Substitutions in a nanobody against a DUF465 protein

The target is a DUF465 domain-containing protein from Betaproteobacteria, and the binder is a nanobody, a single antibody domain whose binding loops are called CDR1, CDR2 and CDR3.

Target sequence: MSNKSHLFPEYRELINELKASDSDFLEIFKQHDELDQQIRNMEHGTERGAHIEIENMKKEKLLLKDALYASLRKASAN

Starting nanobody: EVQLVESGGGLVQAGGSLRLSCAASGFTFKYSITTWYRQAPGKEREWVAAIVFGGTTEYADSVKGRFTISRDNSKNTVYLQMNSLKPEDTAVYYCNVRKILRGGGSENYWGQGTQVTVSS

A model of the two together, with the target as the first chain:
Amino acid sequence: MSNKSHLFPEYRELINELKASDSDFLEIFKQHDELDQQIRNMEHGTERGAHIEIENMKKEKLLLKDALYASLRKASAN
Amino acid sequence: EVQLVESGGGLVQAGGSLRLSCAASGFTFKYSITTWYRQAPGKEREWVAAIVFGGTTEYADSVKGRFTISRDNSKNTVYLQMNSLKPEDTAVYYCNVRKILRGGGSENYWGQGTQVTVSS
Repeated sequence: MSNKSHLFPEYRELINELKASDSDFLEIFKQHDELDQQIRNMEHGTERGAHIEIENMKKEKLLLKDALYASLRKASAN
Repeated sequence: EVQLVESGGGLVQAGGSLRLSCAASGFTFKYSITTWYRQAPGKEREWVAAIVFGGTTEYADSVKGRFTISRDNSKNTVYLQMNSLKPEDTAVYYCNVRKILRGGGSENYWGQGTQVTVSS
């Protein structure tokens, strides 16, 4: 057990492939990482943010994660 | 200058349908997160539906199955199709866009809102 911060460990190789071959996938992946870092900074007091803004950012991060998953499912079915 | 313009609101009888549009100028929806909010008189602004760059969507429970958010990148426009409207859907509807910046940070843009009124 140990994958507390890894997105979709069962798709690790496919993620690396899509990051290299699909520019839209790469962009979504980068946006998810950036938003995650912004949320962490706000929660740990490194950057200030209103409670409601953090909540909305978390919803957005979840939507980006779902978009990545949809791409992975589509690519793995081919 | 970034501008968001909502349109498509109006008066409709319960059970009816409306389609709202959020048209952007000064930037491109392709790399942004778009959310529809609504606010009825005397109430807090309520999150309604969102769409992200990859096309994935999410809805508030109160509108699931009745509302559909979509995006047309060629027209730089996001839509909210509202079916089976109820008097409880009466509100000013706002379009919000978050653009996540390449160097970090993000920008938030709001439209002026469009009124939706559902009569019983």

The site lies on two helical stretches of the target, from Asp24 to Gln38 and from Ile52 to Ala67. It mixes acidic residues, including Glu27, Glu60 and Asp66, with nonpolar ones such as Ile28, Leu63 and Leu64. Numbering runs sequentially along each chain and follows no antibody scheme.

All structures and binding changes here come from a computational model's assessment of each interface, not from measurement. Each variant is built on and compared with the reference, the best design so far, which is initially the starting nanobody.

Here asparagine in place of Arg98, in CDR3, is examined. Predicted binding is diminished, so arginine stays. Arg98 forms salt bridges with the target's Glu53 and Glu60, whereas the variant cannot be placed on the target with confidence. A short, neutral side chain probably cannot replace that charge pairing.

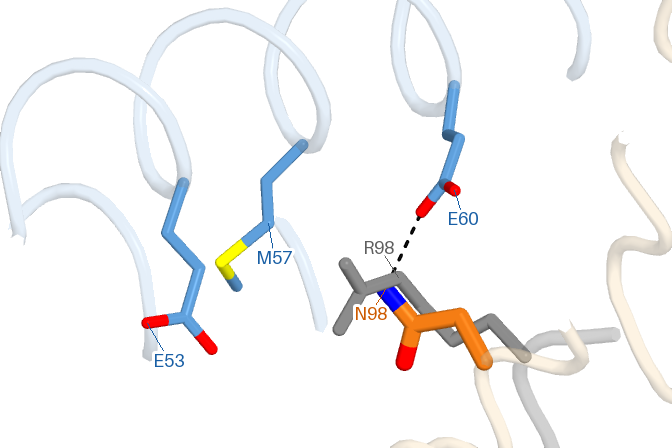
Asparagine (orange) in place of Arg98 (gray), with the target's Glu53, Met57 and Glu60 in blue. Here and below, any dashes link polar atoms that lie close in one sampled model; only those that persist from model to model count as bonds in the text.

Introduced into CDR2, aspartate in place of Gly54 leaves predicted affinity about the same and is not kept. Glycine only grazes the target's Ile28, while aspartate rests against it. A charged group presumably gains little from a nonpolar neighbor.

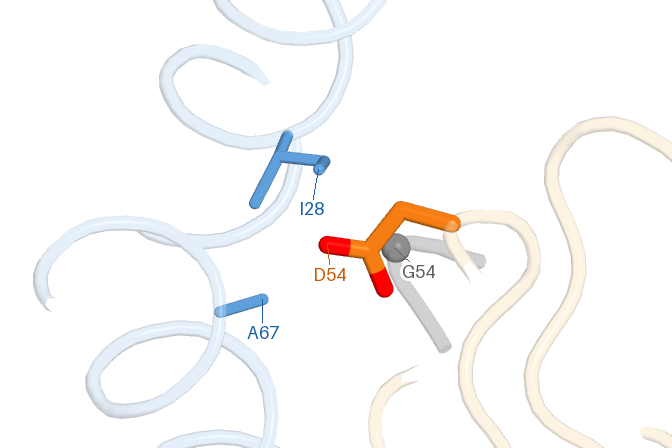
Aspartate in place of Gly54, with the target's Ile28 and Ala67.

With leucine in place of Phe53, also in CDR2, the interface is predicted to bind better, and this variant becomes the reference. Both side chains lie against the target's Asp24, Glu27 and Ile28, and the binder's Tyr31 loses its contact with Glu27. The smaller leucine may fit more easily, but the contacts do not explain the gain.

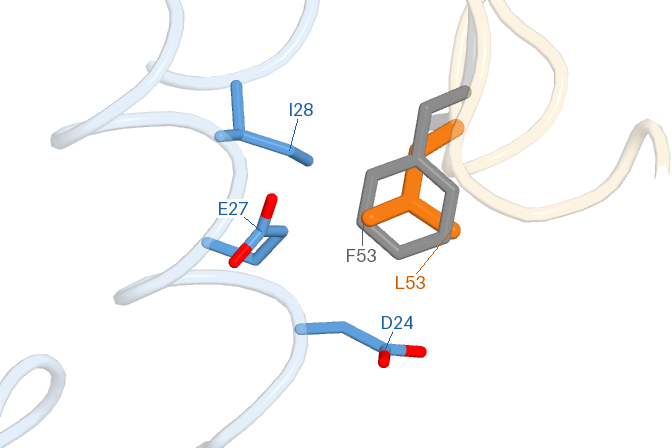
Leucine in place of Phe53, with the target's Asp24, Glu27 and Ile28.

Next comes serine in place of Arg102, in CDR3. Predicted binding is essentially unaffected, and the reference stands. Arginine forms a salt bridge with the target's Glu27 but also sits near the target's positive Lys30. Serine makes no lasting contact, so an attraction and a repulsion disappear together and may cancel.

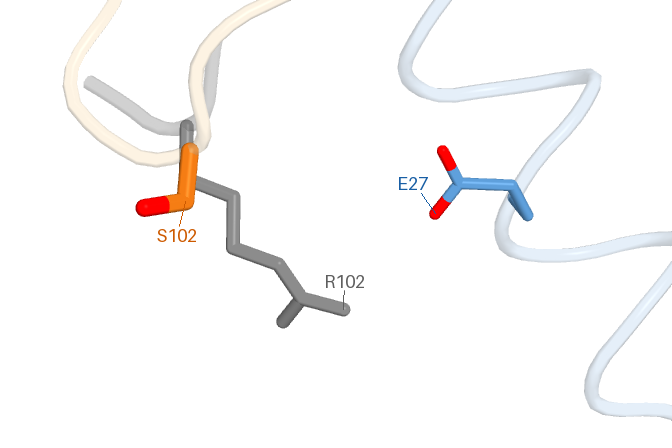
Serine in place of Arg102, with the target's Glu27.

Introduced together into CDR3, isoleucine in place of Gly103 and glutamate in place of Ser106 severely compromise predicted affinity, and both are dropped. In the reference, Gly103 brushes the target's Glu34 and Ser106 hydrogen-bonds to its Gln38. The variant has no reliable modelled placement, and neither substitution can be blamed alone.

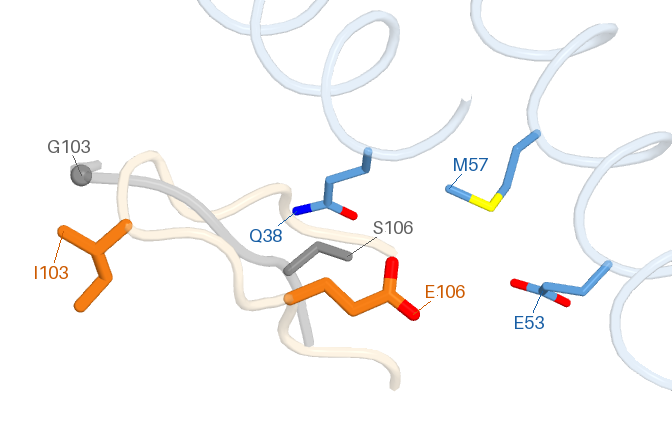
Glutamate in place of Ser106 and isoleucine in place of Gly103, with the target's Gln38, Glu53 and Met57.

With valine in place of Thr56, in CDR2, the modelled interface binds much as before, so the reference is unchanged. Threonine touches the target's Leu63 and Ala67, and the similarly sized valine touches Asp66 and Ala67. The binder's Glu58 is no longer close to Asp66, without evident benefit.

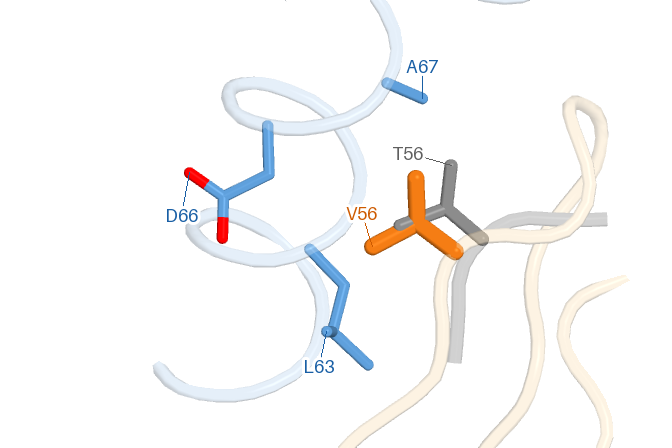
Valine in place of Thr56, with the target's Leu63, Asp66 and Ala67.

Valine in place of Ile33, in CDR1, is examined next. It diminishes predicted binding and is set aside. Isoleucine sits against the target's Glu60 and Leu64. Valine is one carbon smaller and may fill that space less well, though the variant's placement is too uncertain to show this.

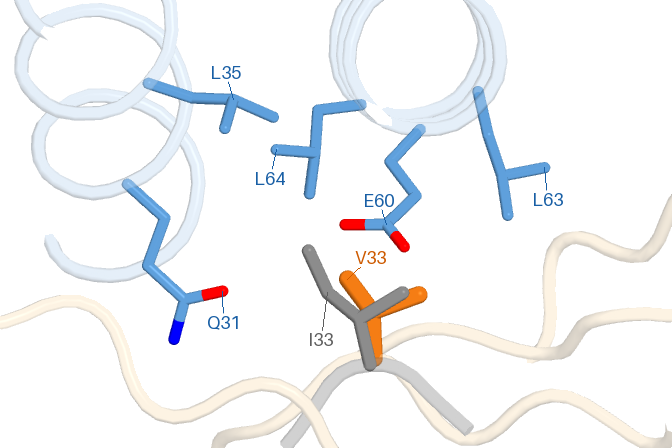
Valine in place of Ile33, with the target's Gln31, Leu35, Glu60, Leu63 and Leu64.

Phenylalanine in place of Thr56 roughly conserves predicted affinity and is not adopted. The ring gives up the target's Leu63, keeps Ala67 and reaches Asp66 and Ala70, while the binder's Glu58 again parts from Asp66. The position seems to have room for bulk without rewarding it.

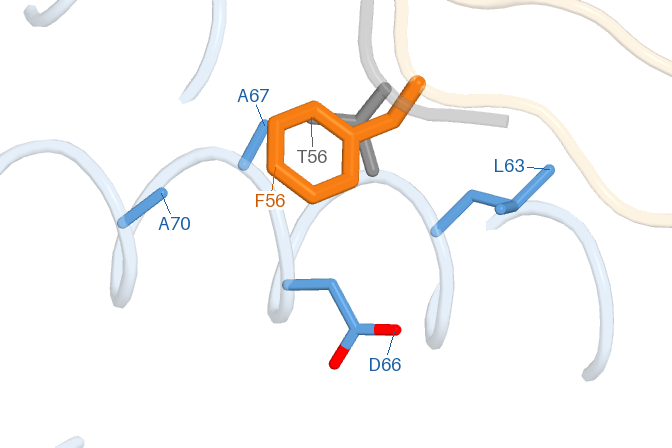
Phenylalanine in place of Thr56, with the target's Leu63, Asp66, Ala67 and Ala70.

With glycine in place of Glu58, in CDR2, the interface is predicted to bind far better, making this the new reference. Glutamate leans on the target's Leu63 but brings a negative charge close to its Asp66. Glycine scarcely reaches Leu63 and has no charge. Relief from repulsion probably outweighs the lost packing, although backbone flexibility could also contribute.

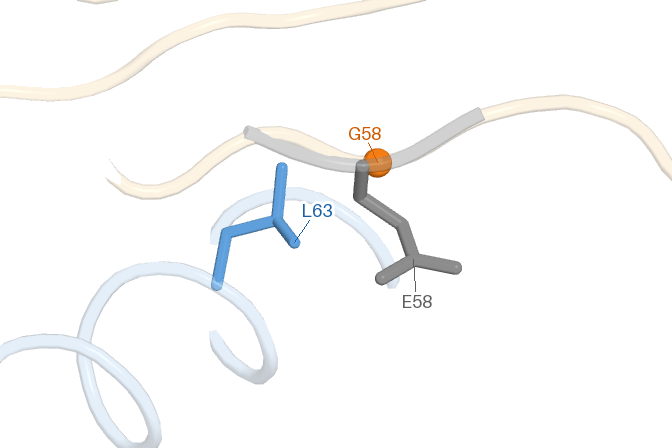
Glycine in place of Glu58, with the target's Leu63.

Here methionine in place of Val52, in CDR2, is examined. Predicted binding is greatly diminished, and valine stays. Valine nestles against the target's Leu63 and Leu64, and methionine adds Ile28 and Ala67 to these. Wider contact need not mean a better fit, and the longer chain may crowd a space that valine already fills.

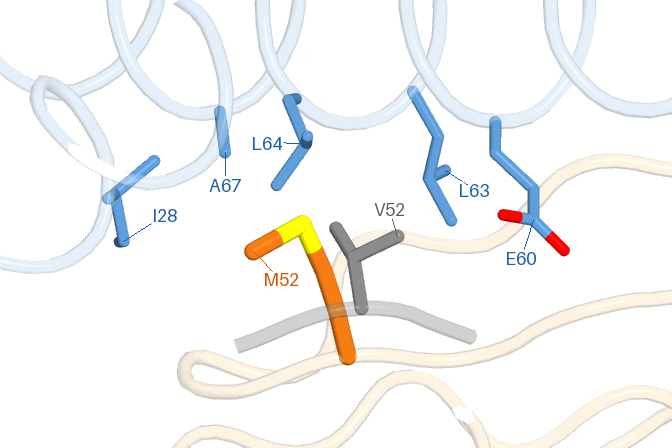
Methionine in place of Val52, with the target's Ile28, Leu63, Leu64 and Ala67.

Introduced into the present reference, valine in place of Ile33 again compromises predicted affinity and is discarded. Both residues touch the target's Glu60, but the binder's Ile100 loses the target's Leu35, and Arg102 is no longer near the target's Lys30. This suggests that Ile33 helps to position CDR3.

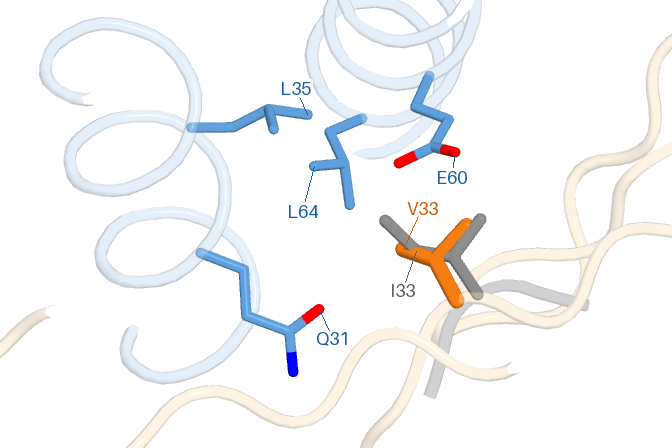
Valine in place of Ile33, with the target's Gln31, Leu35, Glu60 and Leu64.

With leucine in place of Gly105, in CDR3, the modelled interface binds about equally well, and glycine remains. Its backbone hydrogen bond to the target's Gln38 gives way to a glancing contact from leucine. A new backbone hydrogen bond from the binder's Gly103 to the target's Glu34 may compensate.

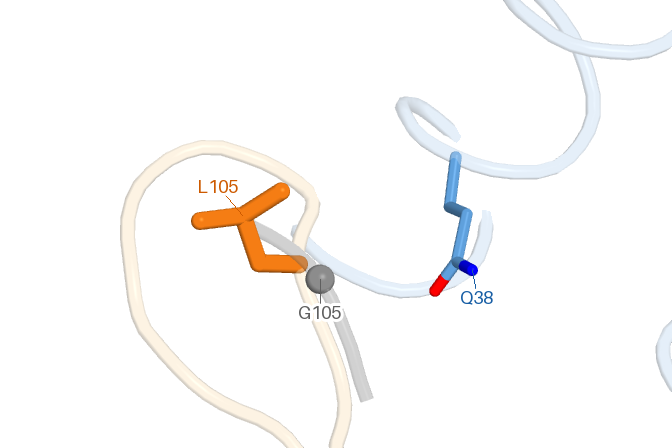
Leucine in place of Gly105, with the target's Gln38.

Phenylalanine in place of Leu53 is now examined with threonine in place of Ser106. Predicted binding is little affected, and neither is kept. Position 53 still meets the target's Asp24, Glu27 and Ile28, while threonine trades serine's hydrogen bond to the target's Gln38 for faint contact with Leu35 and Gln38. The binder's Lys30 loses a salt bridge to Asp24, and its Arg102 moves away from the target's Lys30. These effects may offset one another.

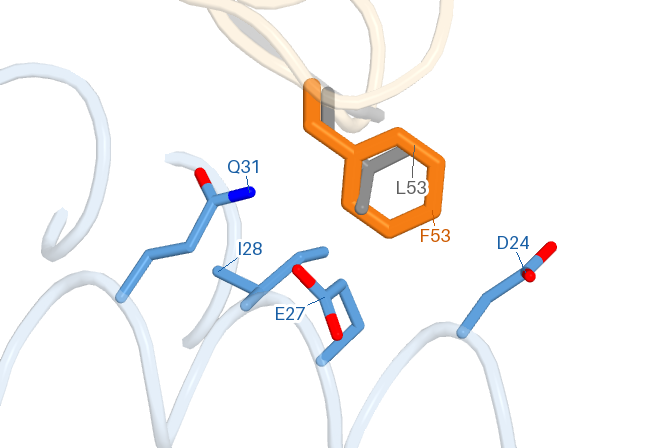
Phenylalanine in place of Leu53, with the target's Asp24, Glu27, Ile28 and Gln31.

Introduced together, valine in place of Thr56 and serine in place of Arg102 improve predicted affinity, and both enter the reference. Valine keeps the target's Leu63 and Ala67 and adds Asp66. Serine sheds both the salt bridge to the target's Glu27 and the proximity to its Lys30, and the binder's Ile100 loses Leu35. Each substitution is neutral alone in an earlier reference, so the gain may depend on their pairing or on Gly58.

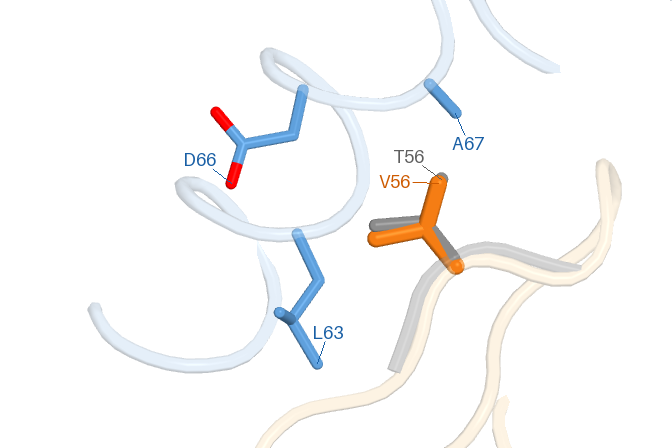
Valine in place of Thr56, with the target's Leu63, Asp66 and Ala67.

With phenylalanine in place of Leu53 and glutamate in place of Gly58, the interface is predicted to bind far worse, so the reference holds. Phenylalanine keeps the target's Asp24 and Ile28 but loses Glu27, while the binder's Tyr31 gains contacts with Asp24 and Glu27. Glutamate returns a negative charge beside the target's Asp66. The earlier result at position 58 makes this the likelier cause, though the pair does not isolate it.

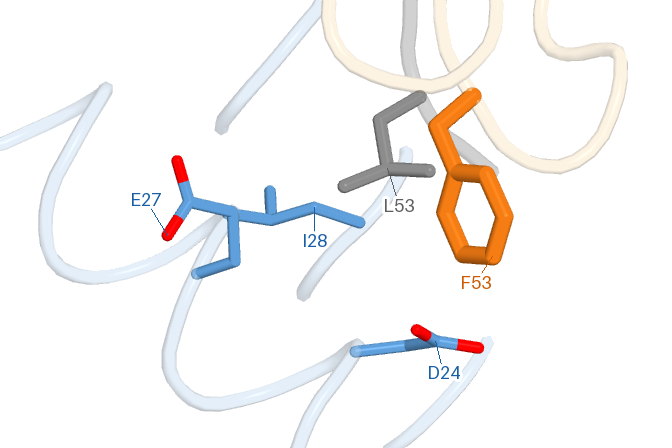
Phenylalanine in place of Leu53, with the target's Asp24, Glu27 and Ile28.

Here tyrosine in place of Gly54 is examined. It diminishes predicted binding and is not retained. Where glycine skims the target's Ile28, tyrosine lies against Asp24 and Ala67 and hydrogen-bonds to the backbone of Phe25. The binder's Tyr31 gains the target's Asp24 and Glu27 as Leu53 loses Glu27, so the large ring may unsettle its neighbors.

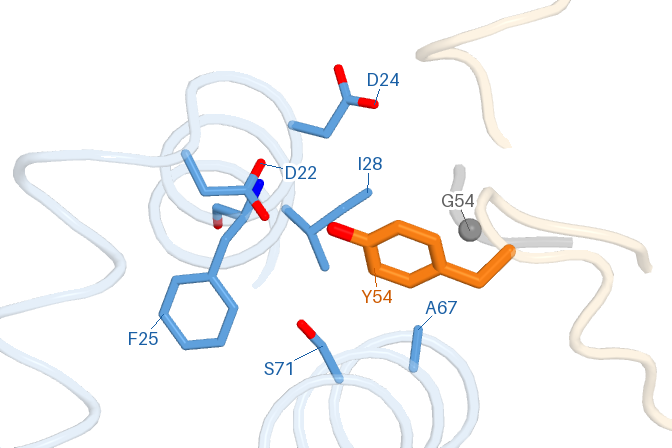
Tyrosine in place of Gly54, with the target's Asp24, Phe25, Ile28 and Ala67.

Introduced into CDR1, isoleucine in place of Phe29 improves predicted affinity and is carried forward. Neither residue touches the target consistently, so contacts do not explain the result. An indirect effect on the loop's shape is possible.

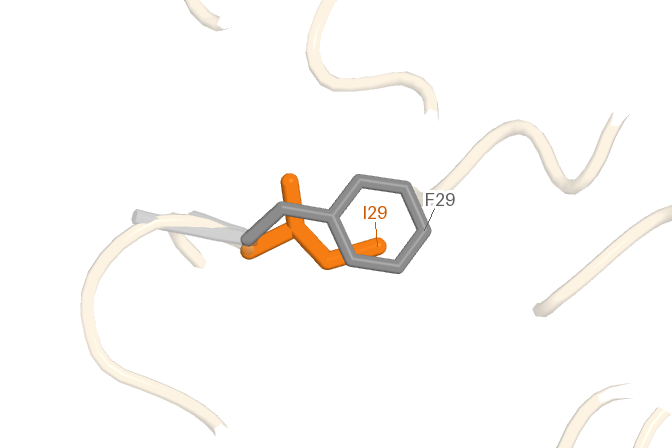
Isoleucine in place of Phe29, with no target residue near enough to draw.

This last variant is the best overall. It carries Ile29, Leu53, Val56, Gly58 and Ser102, has a confidently modelled interface, and is predicted to bind far better than the starting nanobody.

Final nanobody: EVQLVESGGGLVQAGGSLRLSCAASGFTIKYSITTWYRQAPGKEREWVAAIVLGGVTGYADSVKGRFTISRDNSKNTVYLQMNSLKPEDTAVYYCNVRKILSGGGSENYWGQGTQVTVSS

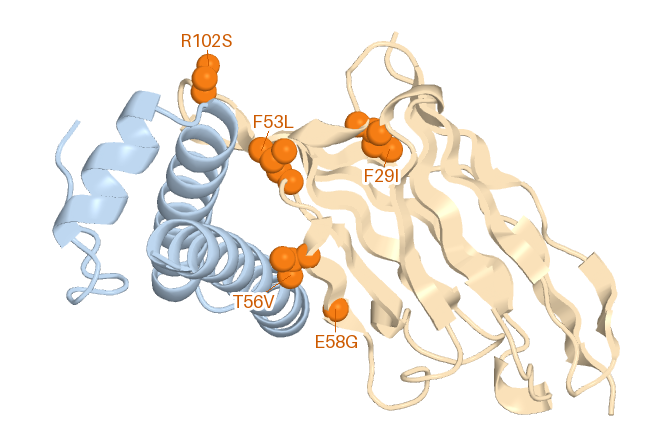
The final complex, with the target pale blue, the binder pale orange and the side chains that differ from the start as orange spheres.

Against this target, the predictions favor a binder that answers acidic residues with well-placed positive charge, above all Arg98 opposite the target's Glu60. They also favor closely fitted nonpolar side chains: isoleucine at 33, valine at 52 against the target's Leu63 and Leu64, and, less decisively, leucine at 53 against its Ile28. Binder position 56 tolerates several uncharged residues, with valine favored alongside Ser102. Glycine is preferred at 58, as is isoleucine at 29, off the contact surface.

The rest of the modelled interface rests on the binder's Lys30 pairing with the target's Asp24, on packing by Ile100 and the framework aromatics Tyr37 and Trp47, and on hydrogen bonds from Ser106 and the backbones of Tyr31 and Gly105. The predictions disfavor an acidic side chain at 58 near the target's Asp66, shorter replacements at 33 or 98, bulky ones at 52 or 54, and isoleucine at 103 combined with glutamate at 106.